A nanobody against a type 1 pili tip component

An aspartate wedged between two glutamates is the most distinctive residue of this site, a strongly acidic stretch beside helices and loops. The target was a type 1 pili tip component from Gammaproteobacteria incertae sedis, possibly a single domain of it. Every structure and effect on binding described here came from a prediction model, so these are presumably sensible estimates, but none was measured.

The target sequence: MNIKQLITQWDSMPKMDAEGVEVCFKISRQNMASIEAISELYPGLSTETVISQLLATALSSYQEALPYVPGEKVVAEDELGDPIFEDVGLTPRYLELVRKHAQL

The starting nanobody: DVQLVESGGGLVQAGGSLRVSCAASGRSISDYSVGWFRQAPGKEREFVAAILRIDDSTYYADSVKGRFTISRDSAKNTVYLQMNSLKPEDTAVYYCAANETTRPEGLVYPLVYDYWGQGTQVTVSS

Predicted complex (target, then binder):
Amino acid sequence: MNIKQLITQWDSMPKMDAEGVEVCFKISRQNMASIEAISELYPGLSTETVISQLLATALSSYQEALPYVPGEKVVAEDELGDPIFEDVGLTPRYLELVRKHAQL
Amino acid sequence: DVQLVESGGGLVQAGGSLRVSCAASGRSISDYSVGWFRQAPGKEREFVAAILRIDDSTYYADSVKGRFTISRDSAKNTVYLQMNSLKPEDTAVYYCAANETTRPEGLVYPLVYDYWGQGTQVTVSS
């Protein structure tokens, strides 16, 4: 999900609760002002929900931005018979690490 | 969240055909790239075929290309895997999986997929 899709979701379903791990950290004054403004634009959204959903969107964007690094092994072919090579970049390792830490 | 249920598995003779289905509920299957994976006893789960969400382009593992066809029927909220010229080596539990990715090279990795069905057994007798 990207930011545009998230904004569309907020326009149509503003009441979402976050579930998960409690964390404590500092947010810059400018970022907090932006979060508060979003909460005022969408009154059904708490600042916690805004932070949680923006973070989820940013992490999704990070994953989608990881470069594809084609290796030598063919792992699939498209309809035309053109090969799809194994990704030897960071994506497979990142996904493995996410799964490892989600099992806490 | 989308829920996925596979069906259509069974016992078939070598050279035969079988169609397995992946029915979605909760959300439209058209919102997702859908992959089929299979796992034989003692082996790792392997990529079989996938259909990309944006343009319905299709991708196949070398071992099934020319024999298997993946398709989407948005009206029935279902993705199909048509399996022809079946071999004993095709014996496995077949899983469907879904994710919003638009990257074709990601479709081969089980870890890309957020939602999985329970699997359907396909057994090909010699």

Residues are numbered sequentially along each chain, without an antibody numbering scheme. In the starting model, the binder's CDR2 and nearby framework lay along the target's acidic E77, D78 and E79, while CDR3 reached from E64 to R99. Each mutant was built on and compared with the baseline, the best design so far. Edits always refer to the binder.

The first mutant combined Y59→N in CDR2 with E105→F in CDR3 and was predicted to be very harmful. Y59 had rested against the target's D78 and I84, and E105 against its Y68. The mutant had no reliable pose, leaving its contacts unknown.

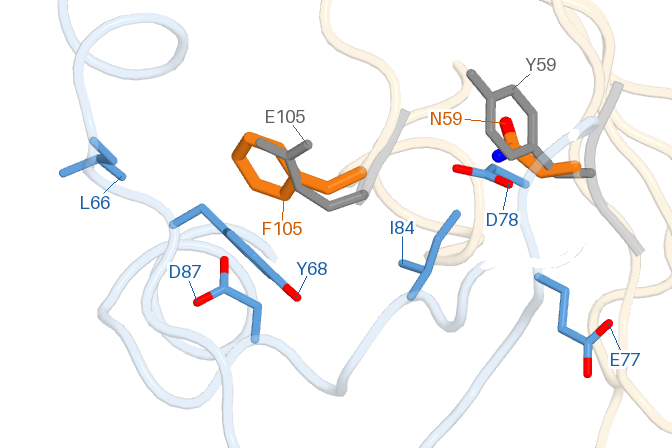
Y59→N and E105→F near target Y68, D78 and I84, with old side chains gray, new ones orange and target residues blue. Throughout, dashed lines are the polar contacts of just the one model drawn; the text follows the consensus of the predictions, so the two can differ.

R103→N with E105→A, both in CDR3, was strongly disfavored by the calculation. R103 had hydrogen-bonded to the backbone of the target's E64 and L66. Both replacements were shorter, and the model could not place this mutant with confidence.

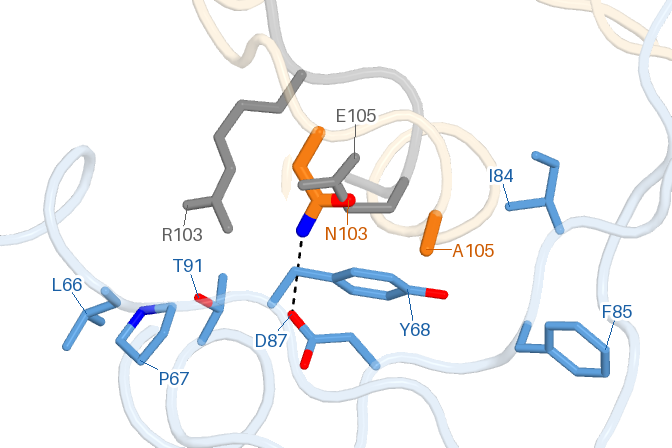
R103→N and E105→A near target L66 and Y68.

The CDR2 pair T58→N and Y59→E underperformed badly in silico. T58 had hydrogen-bonded to the target's E79, including backbone to backbone. No dependable pose emerged. A glutamate beside the target's D78 might be repelled, but the edits were not separated.

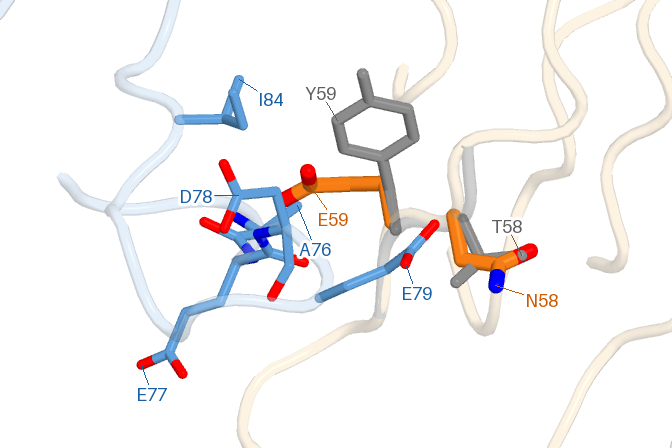
T58→N and Y59→E, laid onto the earlier design's pose, near target D78, E79 and I84.

Y59→N alone was predicted to impair binding, though less than with E105→F. The pose again became uncertain. A small amide probably could not replace the broad ring lying against the target's D78 and I84.

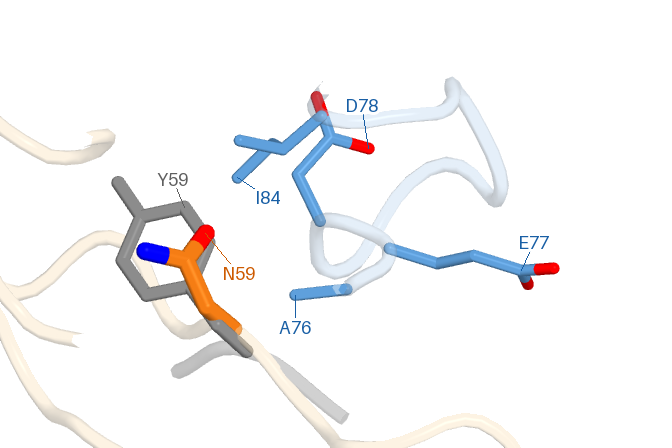
Y59→N near target D78 and I84.

Next came E105→I with L111→F, a CDR3 mutant predicted to destabilize the complex severely. L111 had leaned on the target's helix at L95, E96 and R99. Without a trustworthy pose, neither edit could be singled out.

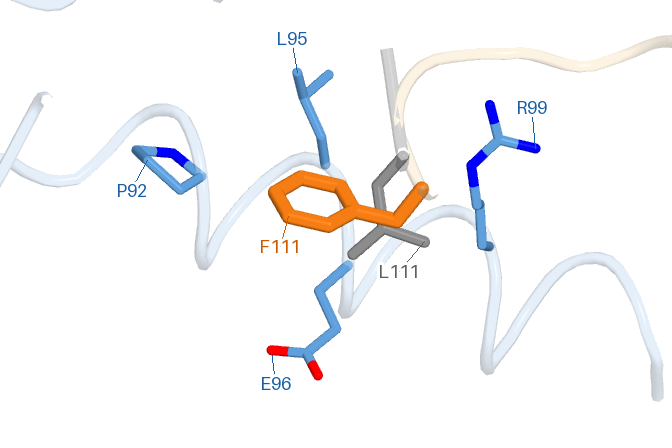
L111→F near target L95, E96 and R99.

On its own, R103→N was predicted to be harmful, though milder than with E105→A. Its placement was unresolved. Arginine's long reach and hydrogen-bond donors suit backbone carbonyls, and asparagine probably could not span the target's E64 and L66 in the same way.

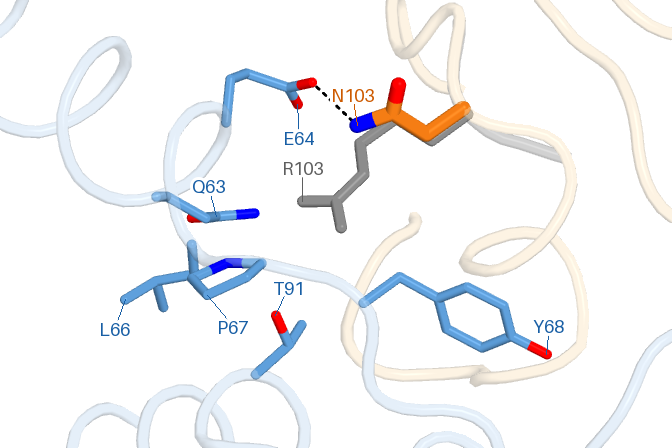
R103→N near target E64 and L66.

T58→K together with N99→D in CDR3 was predicted to improve binding. Where threonine had hydrogen-bonded to the target's E79, lysine lay against it and formed a salt bridge. The binder's position 99 had no persistent target contact before or after. Charge pairing is the natural explanation, although neither edit was tested alone. Both entered the baseline.

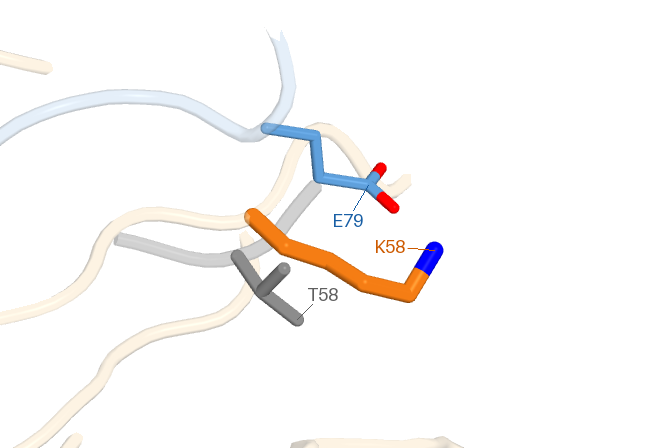
T58→K beside target E79.

Y59→W was predicted to be harmless, with no clear gain. Tryptophan kept the packing on the target's D78 and I84 and extended it to E77. Elsewhere, the binder's K65 gained a hydrogen bond to the D78 backbone while K58 lost its salt bridge, perhaps an even trade. Tyrosine stayed.

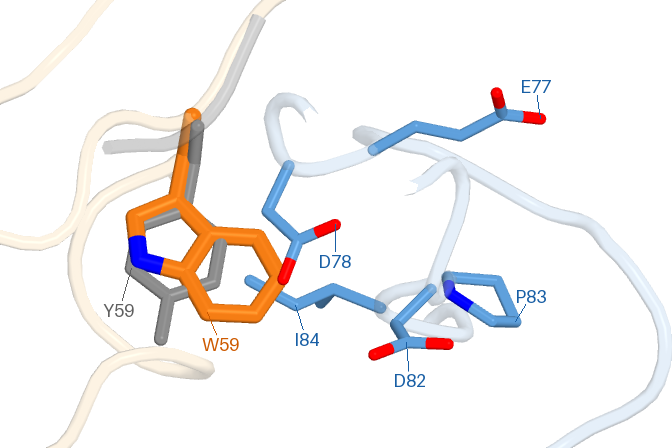
Y59→W near target E77, D78 and I84.

The calculation heavily disfavored the mutant carrying Y59→T and L111→M. It replaced the ring against the target's D78 and I84 and the leucine against L95, and yielded no credible pose. Losing the ring was a plausible cause, but methionine may have contributed.

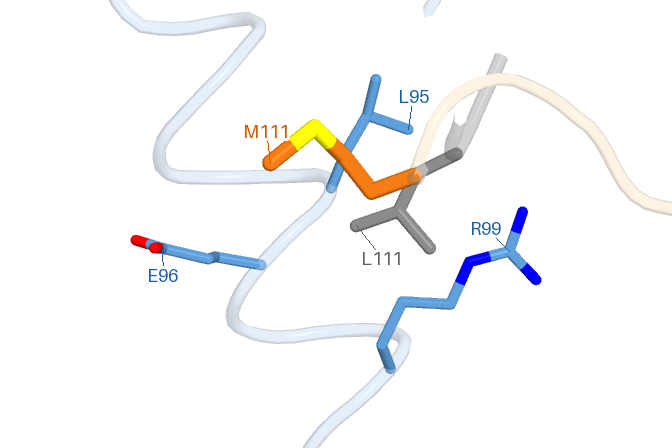
L111→M near target L95, E96 and R99.

L111→G outperformed the baseline in silico. Leucine had packed against the target's L95, whereas glycine only grazed Q63 and L95. The contacts do not explain this gain, though less bulk or a more flexible backbone may have let CDR3 settle. G111 was carried forward.

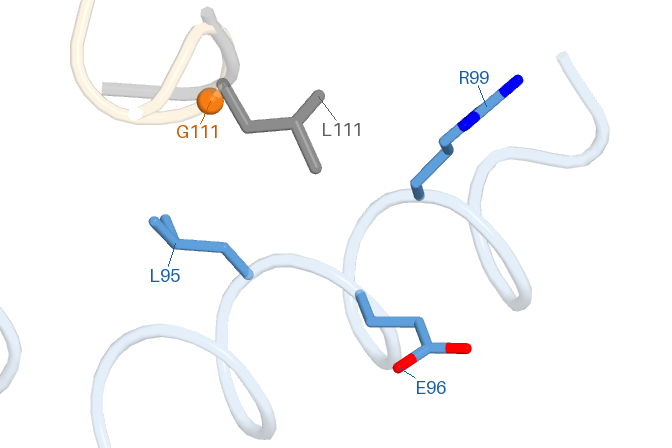
L111→G near target L95, E96 and R99.

With E105→Q, predicted binding was essentially unchanged. Glutamine lay against the target's Y68 as glutamate had, suggesting that this contact did not need the charge. The baseline kept E105.

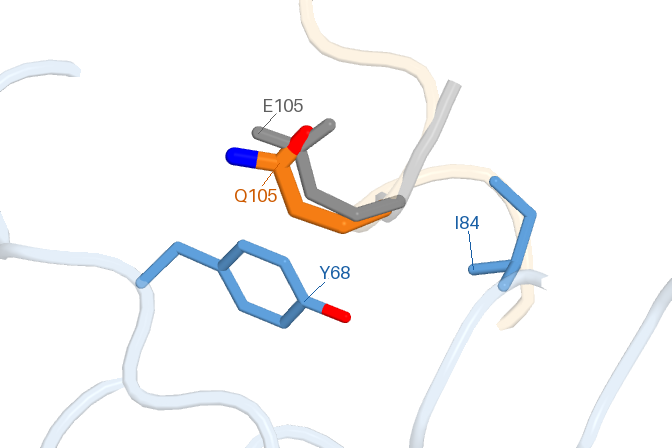
E105→Q near target Y68 and I84.

T101→F, in CDR3, was predicted to destabilize the complex. Threonine had brushed the target's E64, and phenylalanine found no lasting contact. A large nonpolar ring may be poorly suited to this spot beside a carboxylate.

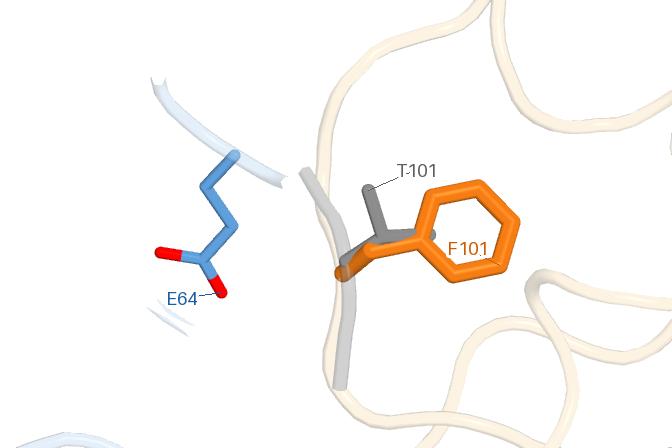
T101→F beside target E64.

Next door, E100→M came out neutral in the calculation. Glutamate had skimmed the target's M1 and Q5, and methionine packed against Q5. The closer contact brought no evident benefit, and the edit was dropped.

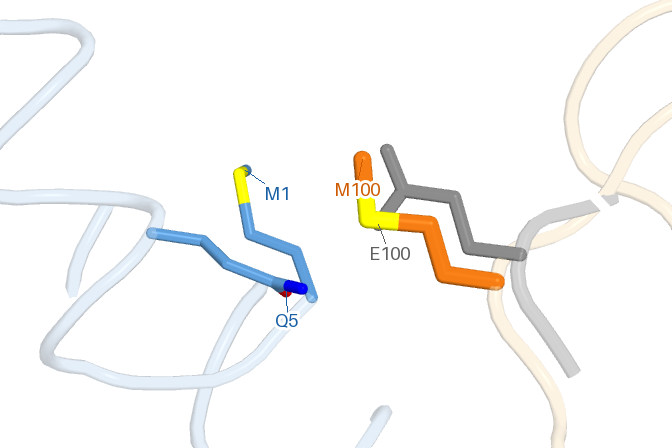
E100→M near target M1 and Q5.

E100→Q with E105→D also performed about as well as the baseline in silico, and was not kept. Q100 lost the light contact with the target's M1 and Q5. D105 still lay against Y68, but close to the like charge of the target's D87. Both positions seemed to allow modest polar changes.

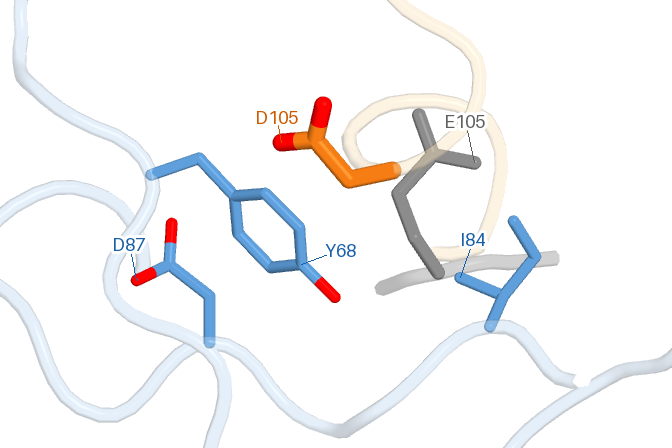
E105→D near target Y68, I84 and D87.

R103→N paired with P104→Y was predicted to impair binding greatly. Asparagine kept a hydrogen bond to the backbone of the target's E64, but lost arginine's packing on E64 and its bond to L66. Tyrosine packed against the target's I84, which proline had only brushed, yet the pair still fared poorly.

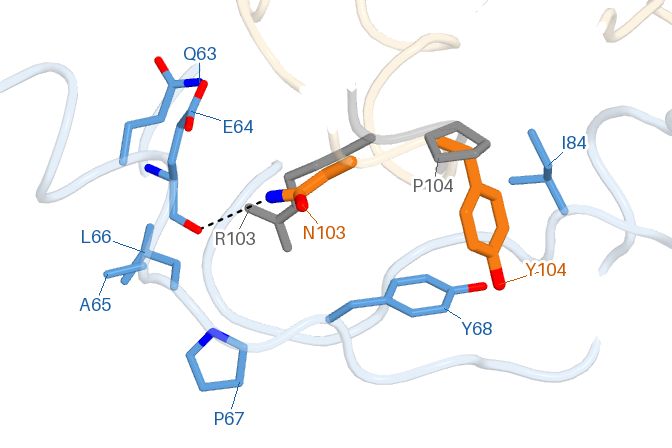
R103→N and P104→Y near target E64, L66 and I84.

P104→M was disfavored by the calculation. Methionine touched the target's I84 as lightly as proline had, so the contacts offer no explanation. Proline's rigid ring may have helped shape CDR3, which would also fit the tyrosine mutant.

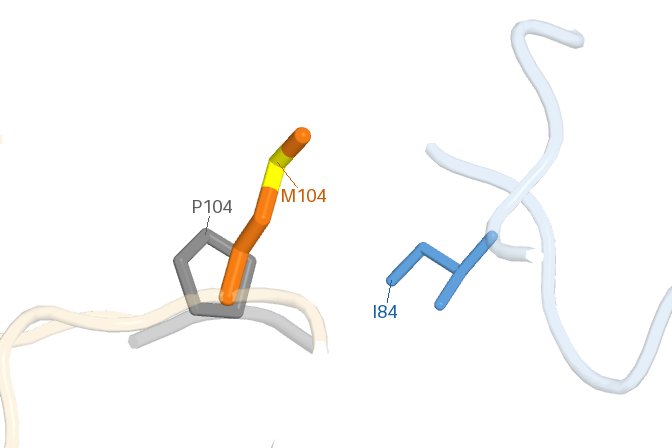
P104→M beside target I84.

The mutant with E100→D and V108→I underperformed in silico. Aspartate replaced faint contacts at the target's M1 and Q5 with a hydrogen bond to the M1 backbone, and isoleucine packed on the target's V75 as valine had. These contacts explain neither the loss nor which edit caused it.

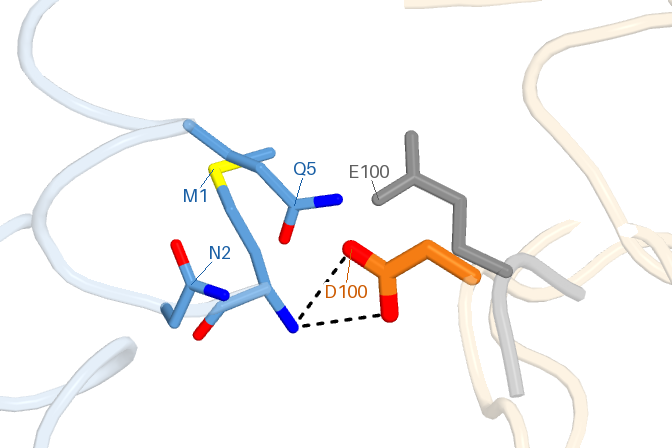
E100→D near target M1, N2 and Q5.

G106→K, in CDR3, was predicted to be helpful. Glycine had made no steady contact. Lysine lay along the target's E64 and hydrogen-bonded to the Q63 backbone and to T91, while the binder's E100 gained a bond to the M1 backbone. A long side chain tipped with an amine probably suited this oxygen-rich spot. K106 joined the baseline.

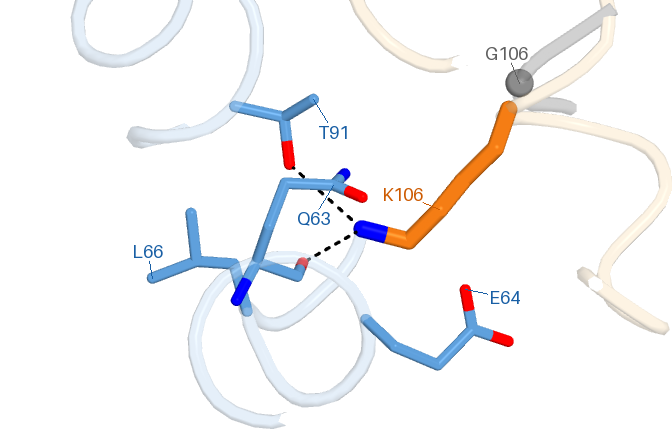
G106→K near target Q63, E64 and T91.

Y59→K was predicted to be harmful. Lysine still packed against the target's D78 and I84, but formed no salt bridge despite the nearby acids. Taken with the other mutants here, this suggested that a flat aromatic surface mattered more than positive charge.

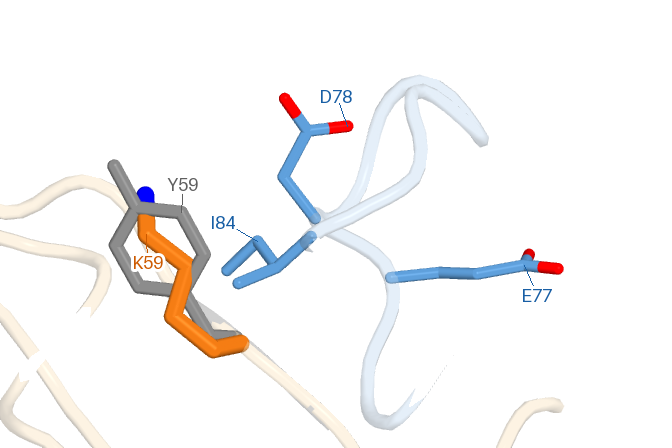
Y59→K near target E77, D78 and I84.

The best design overall carried T58→K, N99→D, G106→K and L111→G. It far outperformed the start in silico, although its predicted interface was only moderately confident.

Its sequence: DVQLVESGGGLVQAGGSLRVSCAASGRSISDYSVGWFRQAPGKEREFVAAILRIDDSKYYADSVKGRFTISRDSAKNTVYLQMNSLKPEDTAVYYCAADETTRPEKLVYPGVYDYWGQGTQVTVSS

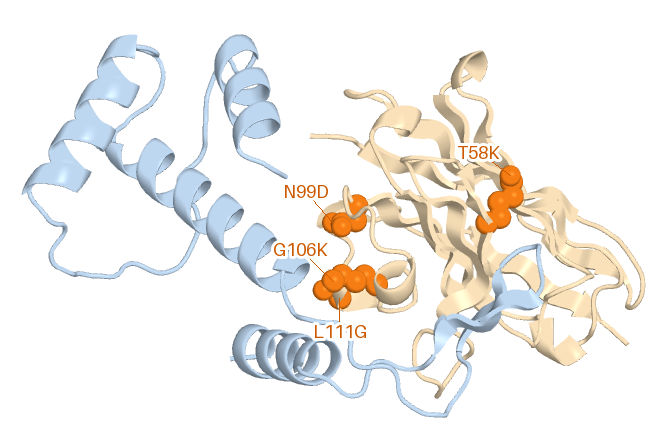
The final complex, with the target pale blue, the binder pale orange and side chains that differ from the start as orange spheres.

Along the target's acidic stretch, the predictions favor an aromatic ring at binder position 59, tyrosine or tryptophan, against D78 and I84. They also favor lysine at 58 facing E79, though it was only tested alongside D99. In the final model, the binder's Y60 and K65 held this stretch at E77 through backbone bonding and a salt bridge.

Around the target's Q63, E64, L66 and T91, the predictions favor long, positively charged hydrogen-bond donors, namely the binder's R103 and K106. They prefer proline at 104 and glycine over leucine at 111, and tolerate some variation at 100 and modest polar changes at 105. The binder's F47, V108 and Y109 supplied further packing, on the target's A76, V75 and P92 respectively, but were never tested individually.

The calculations argue against a nonaromatic residue at 59, shortening R103 to asparagine, or placing a bulky ring at 101. Nonpolar residues at 105 also deserve caution, although they appeared only in double mutants.